Recognition of a DUF6194 domain-containing protein by a helical minibinder

The target was a DUF6194 domain-containing protein with this sequence: MTIAEIITMLQELDGTLVWRPGPGDGSPEIAWGDVFCYYAPDQVVPATGQPFATIVVKDYPGDDRSRLDRPDTFRVNVAAGRQEFIDRLGRQPRDAEPPGTDPSRSDTVMAHPVYGELGWLAVVNPGRRTEADVRALIRKAHSSARNRWQRRTVPRH

The starting design was a minibinder of 65 residues: MSLSELSEKVLKELEGKGPEPEKHGEELREKLKKNPEKTKRKIRNFIAALRQIFPKEIDKVMKEN

Folding the sequences together gives this model.
Amino acid sequence: MTIAEIITMLQELDGTLVWRPGPGDGSPEIAWGDVFCYYAPDQVVPATGQPFATIVVKDYPGDDRSRLDRPDTFRVNVAAGRQEFIDRLGRQPRDAEPPGTDPSRSDTVMAHPVYGELGWLAVVNPGRRTEADVRALIRKAHSSARNRWQRRTVPRH
Amino acid sequence: MSLSELSEKVLKELEGKGPEPEKHGEELREKLKKNPEKTKRKIRNFIAALRQIFPKEIDKVMKEN
Repeated sequence: MTIAEIITMLQELDGTLVWRPGPGDGSPEIAWGDVFCYYAPDQVVPATGQPFATIVVKDYPGDDRSRLDRPDTFRVNVAAGRQEFIDRLGRQPRDAEPPGTDPSRSDTVMAHPVYGELGWLAVVNPGRRTEADVRALIRKAHSSARNRWQRRTVPRH
Repeated sequence: MSLSELSEKVLKELEGKGPEPEKHGEELREKLKKNPEKTKRKIRNFIAALRQIFPKEIDKVMKEN
């Protein structure tokens, strides 16, 4: 899968904002080139909400185990939630990582190297092995984000 | 706490990994007077992106405020 294909899929999901930080929008330069996807029907980056999916194209301080500074390398991150995390990895999000875990491995559904304990999953350079999984994970994360948004926006009398 | 004050605290927590906190806050306060809604969106974008890049630092600031 390419970044463009993933963005196209994200843009087809009801109520999503696909934000690509860039010059003039107030974002810090370190974020440029990344993609943050929110459930935001008003198309404004939420003040307090989290994205349900992101695409990161470079290593950051404290998040460099995926070795994203390699050529043509990116990581898709999905807020899968506890149950989906368990279903995919066979462990609780707060369980210790298995010995020999390599977060830089491509085309493999893995725990997010930083947010795994919060139920985030990640795939470096999704390919033939994980394309269907990435699509399914994103659709489920979108549905969960929409449900959370609907519960928060129920009108008061 | 104002959005400009929050931005200053975020930059201080990053320990110099970004613009000078006090100067950044002064610039935002001036921009908030001239174009408050556009500037508020820019500040929200700034913080939202930093929450994804520096989660421990940003979450600490958000908890305390």

The site on the target combined aromatic residues on strands (Trp19, Phe36), a helical patch (Ile30, Ala31) and loops bearing Asp25, Pro28, Thr48, Tyr60 and Tyr115. The binder met it with its third helix and the turn into its fourth. All structures and binding outcomes described here were predicted by computation, and none was measured. Each variant was made from, and compared with, the best design so far, called the parent.

The first variant was K42R+F46M+Q52S. The binder's Lys42 had rested on target Asp25 and Gly26, and its Phe46 on target Pro28, while its Gln52 touched target Phe36 and Pro51 and hydrogen-bonded to Gln50. The variant scored level with the parent, which was retained. Arg42 added a hydrogen bond to the backbone of target Gly24, Met46 stayed on Pro28, and Ser52 kept its packing but lost the bond to Gln50. Gains and losses may have cancelled.

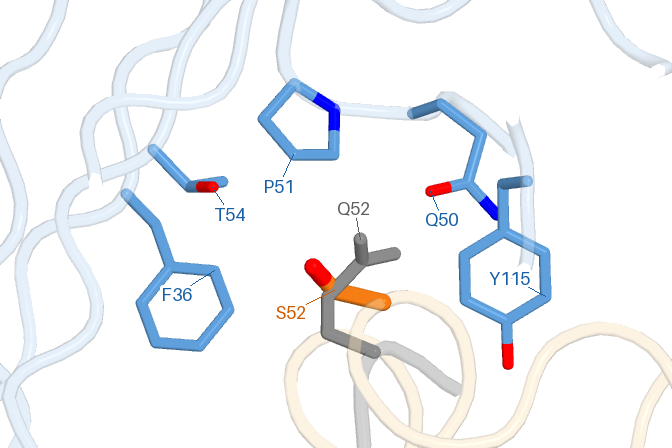
Q52S, with the old side chain in gray, the new one in orange, and target residues including Phe36, Gln50 and Pro51 in blue. Throughout, dashed lines are the polar contacts of just the one model drawn; only those that persist from model to model count as bonds in the text.

N45D+L50Y+F54L replaced Asn45, which lay on target Trp19 and bonded to the Asp25 backbone, along with Leu50 and Phe54, which touched target Pro28 and Pro61 respectively. It was a far poorer predicted binder and could not be placed reliably on the target. A new carboxylate near Asp25 may have been repelled, though any of the edits could have been responsible.

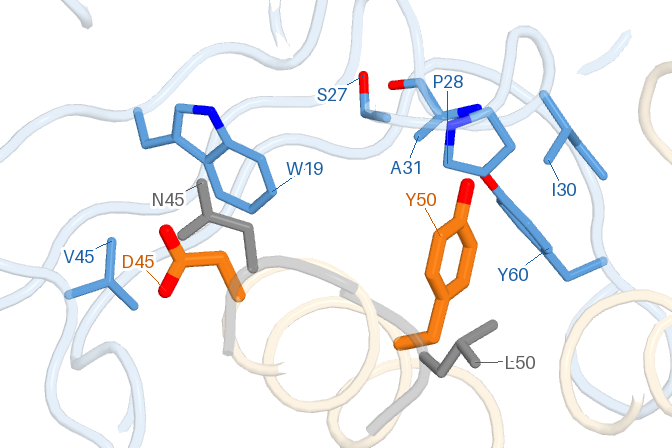
L50Y and N45D, with target residues including Trp19, Pro28 and Ile30.

K31Y+M62I altered positions in the binder's second and fourth helices, neither in steady contact with the target. The variant scored below the parent. Its placement was uncertain, and the contacts offered no explanation.

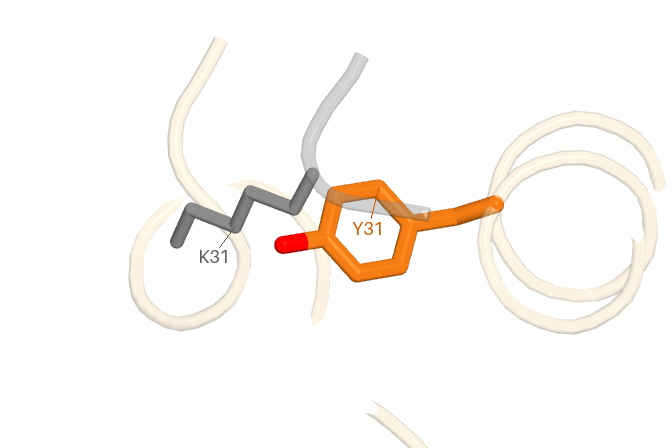
K31Y, laid onto the parent's pose, with no target residue near enough to draw.

P55E changed the proline at the start of the binder's fourth helix, which leaned against target Tyr115. This variant was predicted to bind much more weakly, and no dependable complex emerged. Proline both fixes the local backbone and sits well against an aromatic ring, and a flexible, charged glutamate probably did neither.

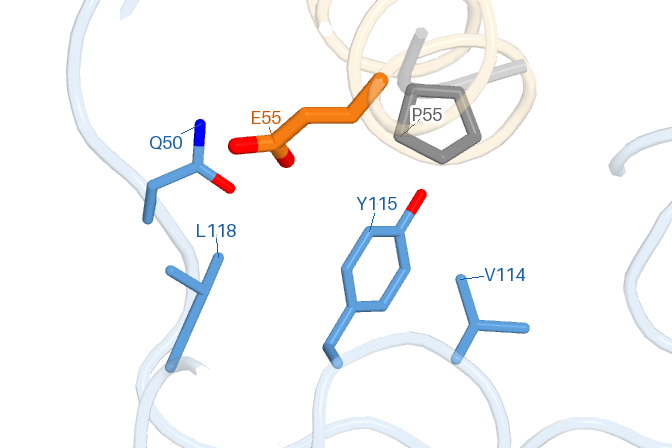
P55E beside target Gln50, Val114, Tyr115 and Leu118.

In K42Q+F46I+I53F, the binder's Lys42 and Phe46 had touched the target loop from Asp25 to Pro28, and its Ile53 had nestled among target Ile30, Ala31 and Tyr60. The result was a poorer predicted binder with no settled orientation. Phenylalanine may have been too bulky at position 53, but its effect was not isolated.

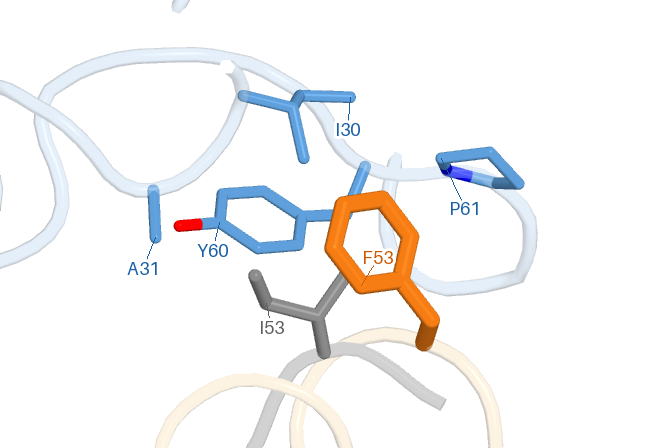
I53F among target Ile30, Ala31, Tyr60 and Pro61.

F46I alone removed the binder's aromatic ring from target Pro28. It scored below the parent, and its binding geometry was unresolved. Since methionine had been tolerated here alongside other edits, the likely problem was isoleucine's shape, which is shorter and branches next to the backbone.

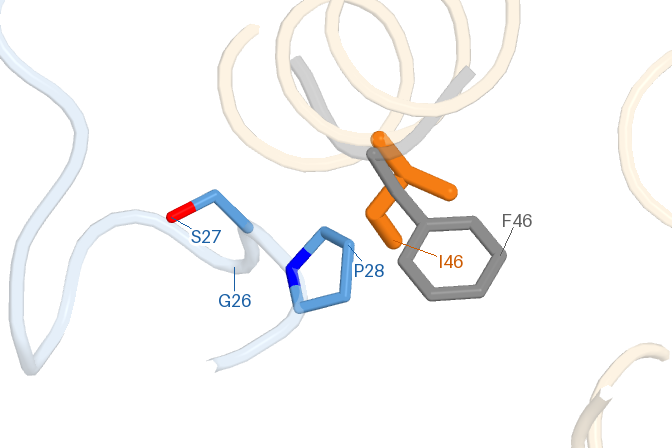
F46I next to target Gly26, Ser27 and Pro28.

N45R+F46M+M62I edited Asn45, the partner of target Trp19 and Asp25, together with Phe46, on target Pro28, and Met62, which had no regular partner. The variant was predicted to bind more tightly and became the parent. Arg45 kept the asparagine's interactions and also lay against target Asp25 and Val45. Met46 only grazed the target loop from Gly26 to Pro28, and Ile62 reached target Thr48. Elsewhere, the binder's Arg44 gained packing on target Val44 and Val45, while hydrogen bonds to target Gln50 and Tyr115 disappeared. A long cationic side chain plausibly suited a place between a tryptophan and an aspartate, although the gain belonged to the edits as a group.

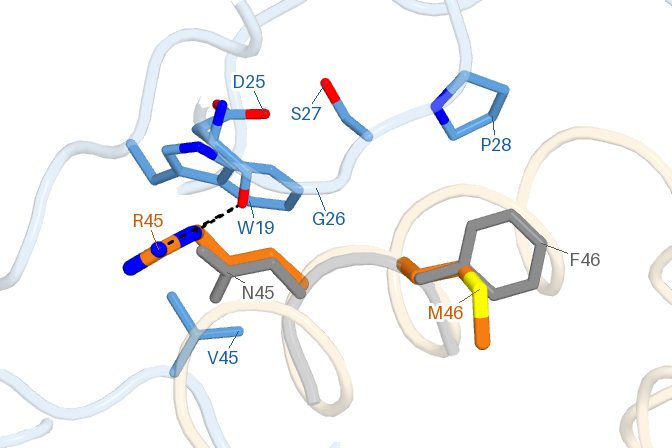
N45R and F46M, with target residues including Trp19, Asp25, Pro28 and Val45.

R51T shortened a binder arginine that hydrogen-bonded to the backbone of target Thr48 and lay along Gln50. The variant fell far below the parent and had no trustworthy pose. Threonine presumably could not span the distance to that loop, and it is also less favorable in a helix.

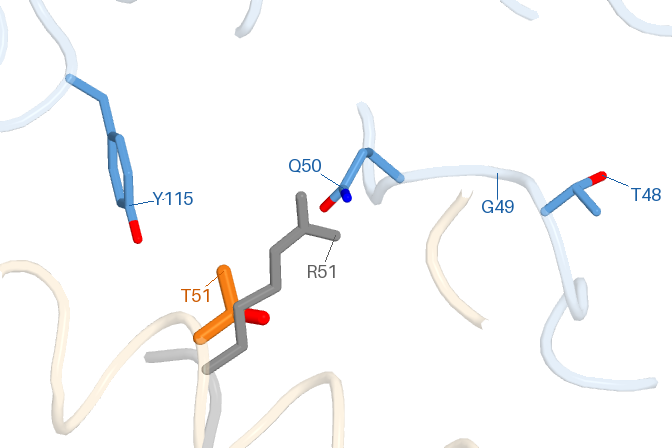
R51T with target Thr48, Gly49, Gln50 and Tyr115.

S4V changed a serine in the binder's first helix that had no lasting contact with the target. It gave a better predicted binder and was carried forward. Val4 also stayed off the target, but binder Ile47 now touched target Ala47, and binder Arg45 lost its bond to the target's Asp25 backbone. These shifts did not clearly explain the gain, which may have arisen within the binder's own fold.

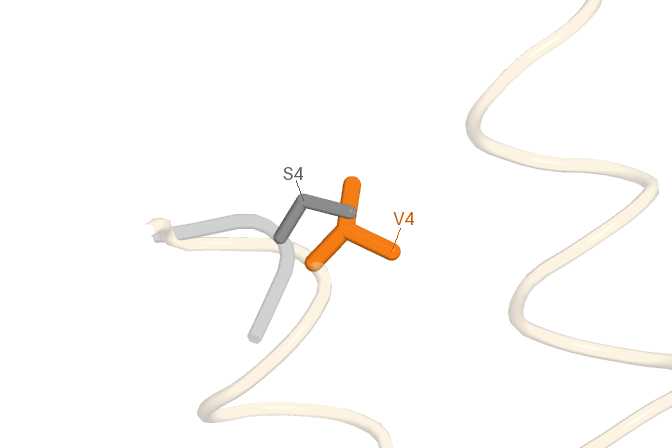
S4V, with no target residue within drawing distance.

T39M replaced a threonine in the binder's third helix that did not engage the target. The variant was predicted to bind more weakly. Met39 found no partner either, although binder Arg45 regained its hydrogen bond to target Asp25. The cause was unclear, and that bond was evidently a poor guide to the outcome.

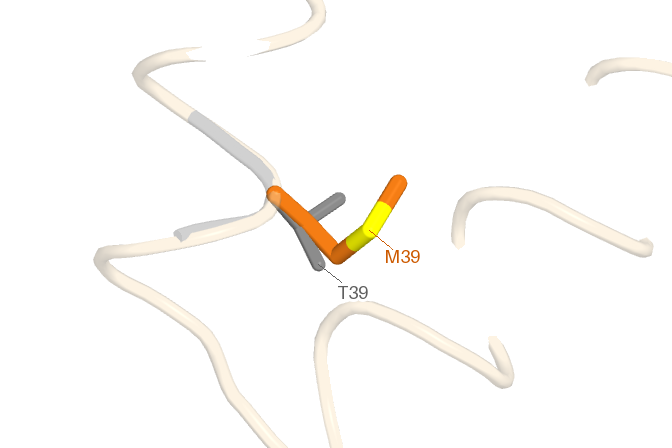
T39M, with no target residue close enough to show.

R29E+K31Y+R44P combined edits at two noncontacting positions in the binder's second helix with replacement of Arg44, which lay across target Val44, Val45 and Ala47. It scored far below the parent, and its position on the target was indeterminate. The charge reversal, the new aromatic ring or the proline within a helix could each have disturbed the binder.

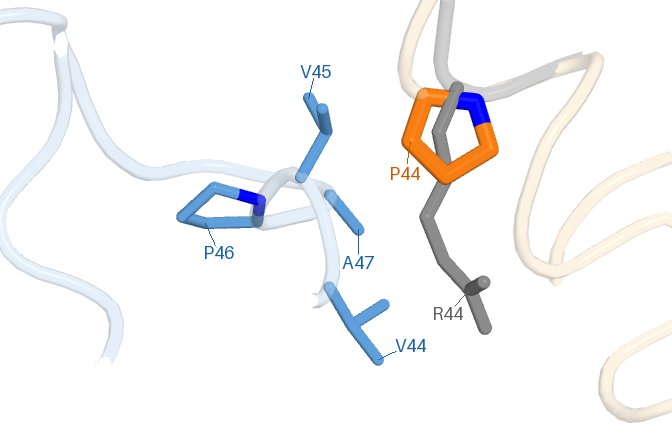
R44P beside target Val44, Val45, Pro46 and Ala47.

R41K+K42Q+M46F changed binder residues along one target loop: Arg41 had brushed its Asp25, Lys42 had rested on its Asp25 and Gly26, and Met46 had skimmed the stretch from Gly26 to Pro28. This was a poorer predicted binder. Lys41 made no steady contact, Gln42 bonded to the backbone of target Gly24, and Phe46 settled on Pro28, while binder Gln52 lost touch with target Tyr60. Closer contact with this loop may have come at the expense of fit elsewhere.

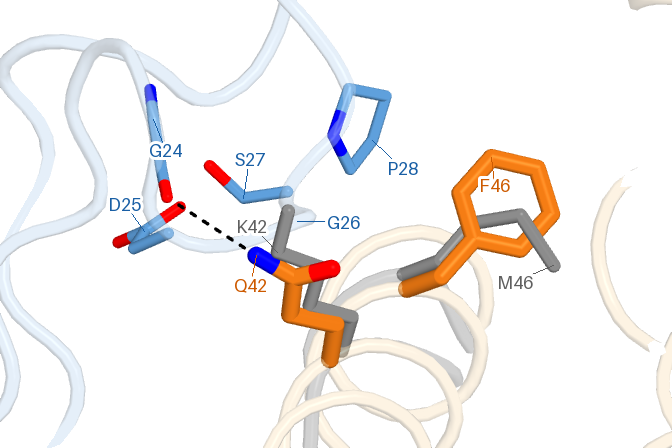
K42Q and M46F along the target loop from Gly24 to Pro28.

Before the edits R45Y+L50H+P55V, binder Arg45 touched target Trp19, Asp25 and Val45, binder Leu50 just reached target Pro28, and binder Pro55 sat on target Val114 and Tyr115. Predicted binding became far weaker, with no credible arrangement of the two chains. Losing Pro55 was a plausible cause, given P55E, but the other edits could have contributed.

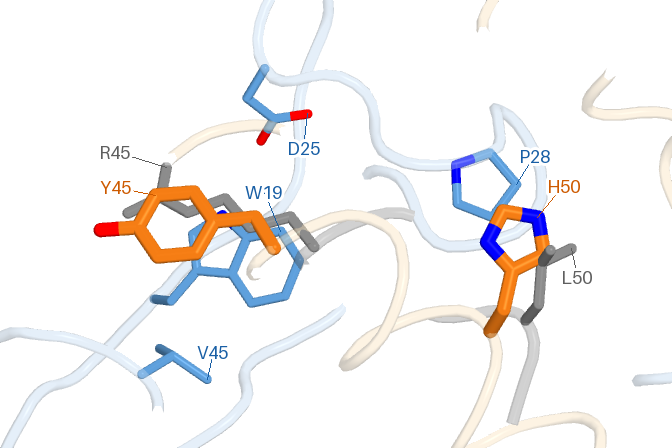
R45Y and L50H with target Trp19, Asp25, Pro28 and Val45.

K12E reversed a charge in the binder's first helix, outside the interface. It scored about the same as the parent and was not kept. Glu12 remained clear of the target, and although binder Pro55 lost its contact with target Tyr115, position 12 seemed to accept either charge.

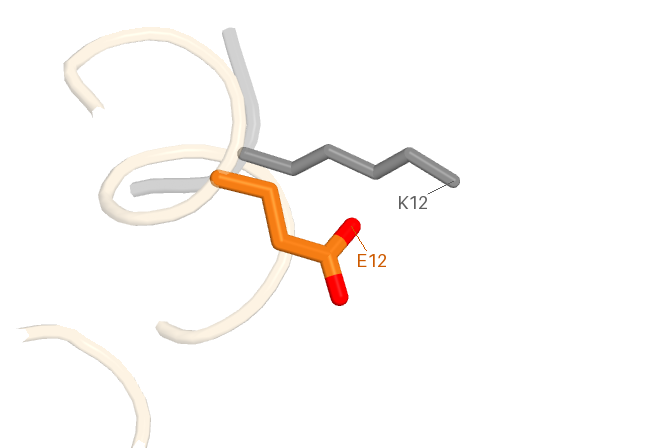
K12E, with no target residue near enough to appear.

K42H+A48M+I53F put rings in place of Lys42 (on target Asp25 and Gly26), Ala48 (on target Trp19) and Ile53 (on target Pro28, Ile30 and Tyr60). The variant was a much poorer predicted binder and lacked a well-defined complex. Crowding at positions 48 and 53 was a reasonable inference, though neither edit was tested alone.

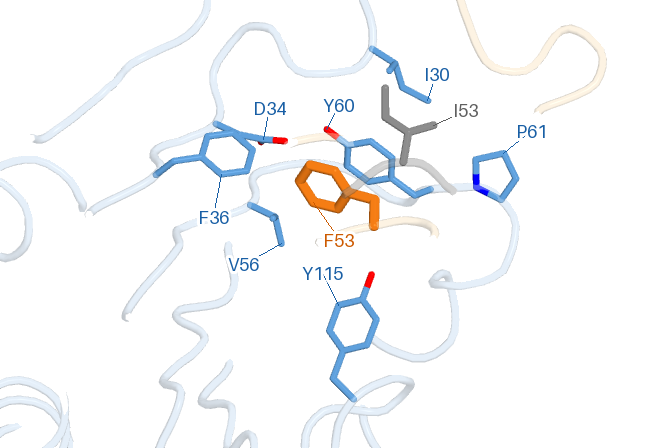
I53F with target residues including Ile30, Phe36, Val56 and Tyr60.

Q52N removed one methylene from the binder's Gln52, which by then lay against target Phe36, Val56 and Tyr60. The variant was predicted to bind far more weakly. Asn52 retained only the contact with Phe36, suggesting that the shorter amide fitted this largely nonpolar patch badly. Length was probably not the whole story, because the still smaller serine had been tolerated in the starting design, with other edits and a different set of contacts.

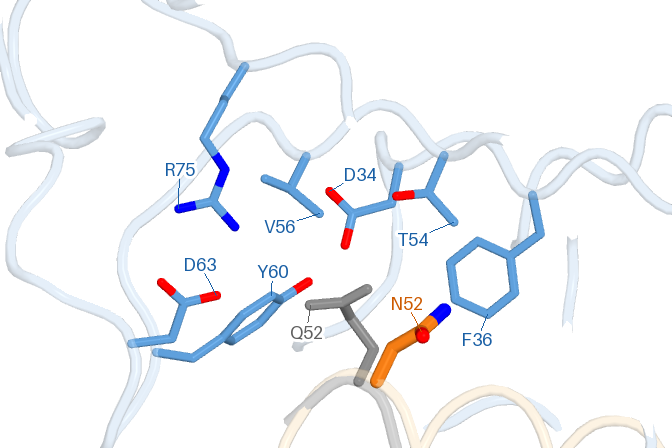
Q52N with target residues including Phe36, Val56, Tyr60 and Arg75.

R44P+F54Y replaced the binder's Arg44, on target Val44, Val45 and Ala47, and its Phe54, on target Pro61. The variant scored above the parent and took its place. Pro44 kept the contacts with Val45 and Ala47, and Tyr54 stayed on Pro61. Binder Ile53 gained a backbone-to-backbone hydrogen bond with target Gly62 and binder His24 reached target Pro28, while binder Ile47 left target Ala47. The binder may have seated itself a little differently, through either edit or both. Proline was thus acceptable at position 44, which cast suspicion on its earlier companions, R29E and K31Y.

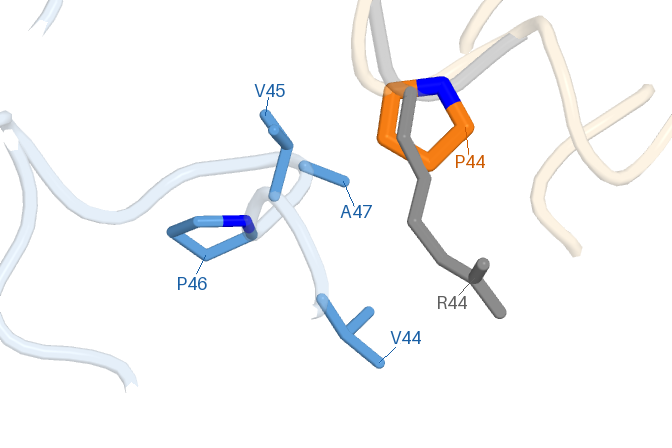
R44P alongside the target segment from Val44 to Ala47.

E20S removed a carboxylate from the binder's second helix, at a position without a stable target contact. It yielded a poorer predicted binder. Ser20 likewise stayed off the target, and the unchanged contacts left the loss unexplained.

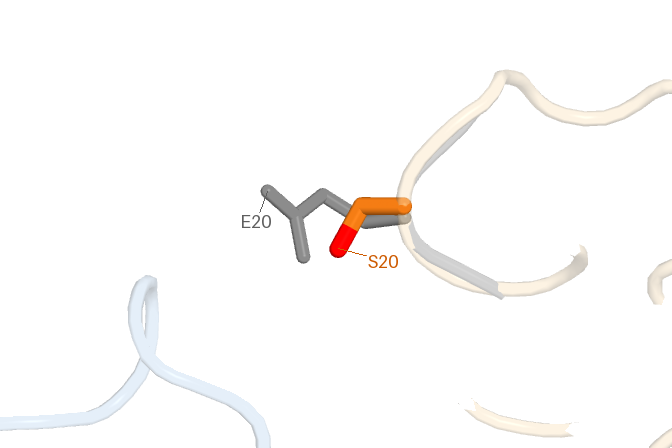
E20S, with no target residue close enough to be drawn.

R45W+D59F substituted aromatic residues for binder Arg45, on target Trp19 and Val45, and binder Asp59, which touched and hydrogen-bonded to target Tyr115. The variant scored far below the parent, and no reliable binding mode was found. Phenylalanine could not have preserved that hydrogen bond, and a rigid indole may have fitted poorly where arginine could bend, but the two effects were not separated.

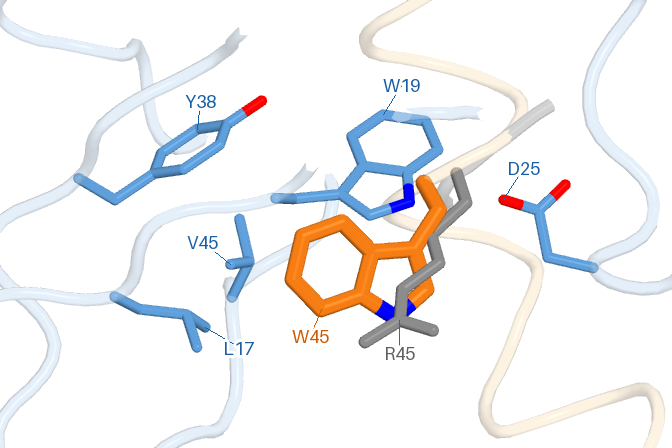
R45W with target residues including Trp19, Asp25, Tyr38 and Val45.

The best design overall carried S4V+R44P+N45R+F46M+F54Y+M62I. It had a confidently modeled interface and was predicted to bind far more tightly than the starting design.

Its sequence was: MSLVELSEKVLKELEGKGPEPEKHGEELREKLKKNPEKTKRKIPRMIAALRQIYPKEIDKVIKEN

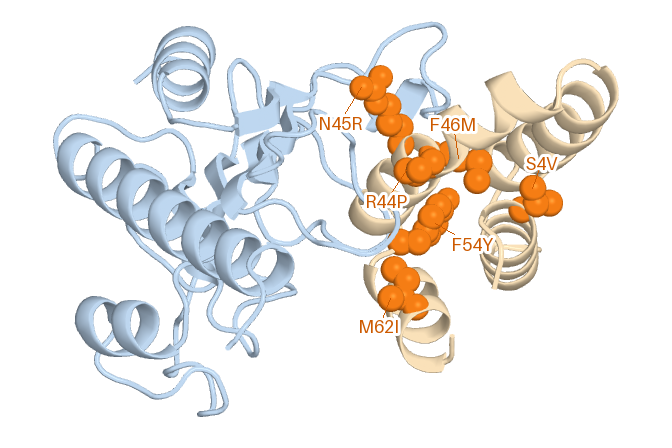
The final complex, with the target in pale blue, the binder in pale orange and the side chains that differ from the start as orange spheres.

Against this target, the predictions favored an interface carried by the binder's third helix and the start of its fourth. The clearest evidence, from single edits, supported keeping Arg51 to reach the backbone of target Thr48, Gln52 to fit against target Phe36, Val56 and Tyr60, and Pro55 beside target Val114 and Tyr115. Combined edits suggested a long, flexible arginine at binder position 45 against target Trp19, a small residue at 48, an aliphatic one at 53 against target Ile30 and Tyr60, and a hydrogen-bonding partner for target Tyr115 at 59. The binder's Pro44, Met46, Tyr54 and Ile62 arrived in favorable combinations, whereas its Val4 helped on its own without touching the target.

The predictions disfavored threonine at binder position 51, asparagine at 52, isoleucine at 46 and loss of the proline at 55, as well as every combination that placed an aromatic ring at 31, 45 or 53. Positions outside the interface also called for care, since single edits at 20 and 39 each weakened predicted binding.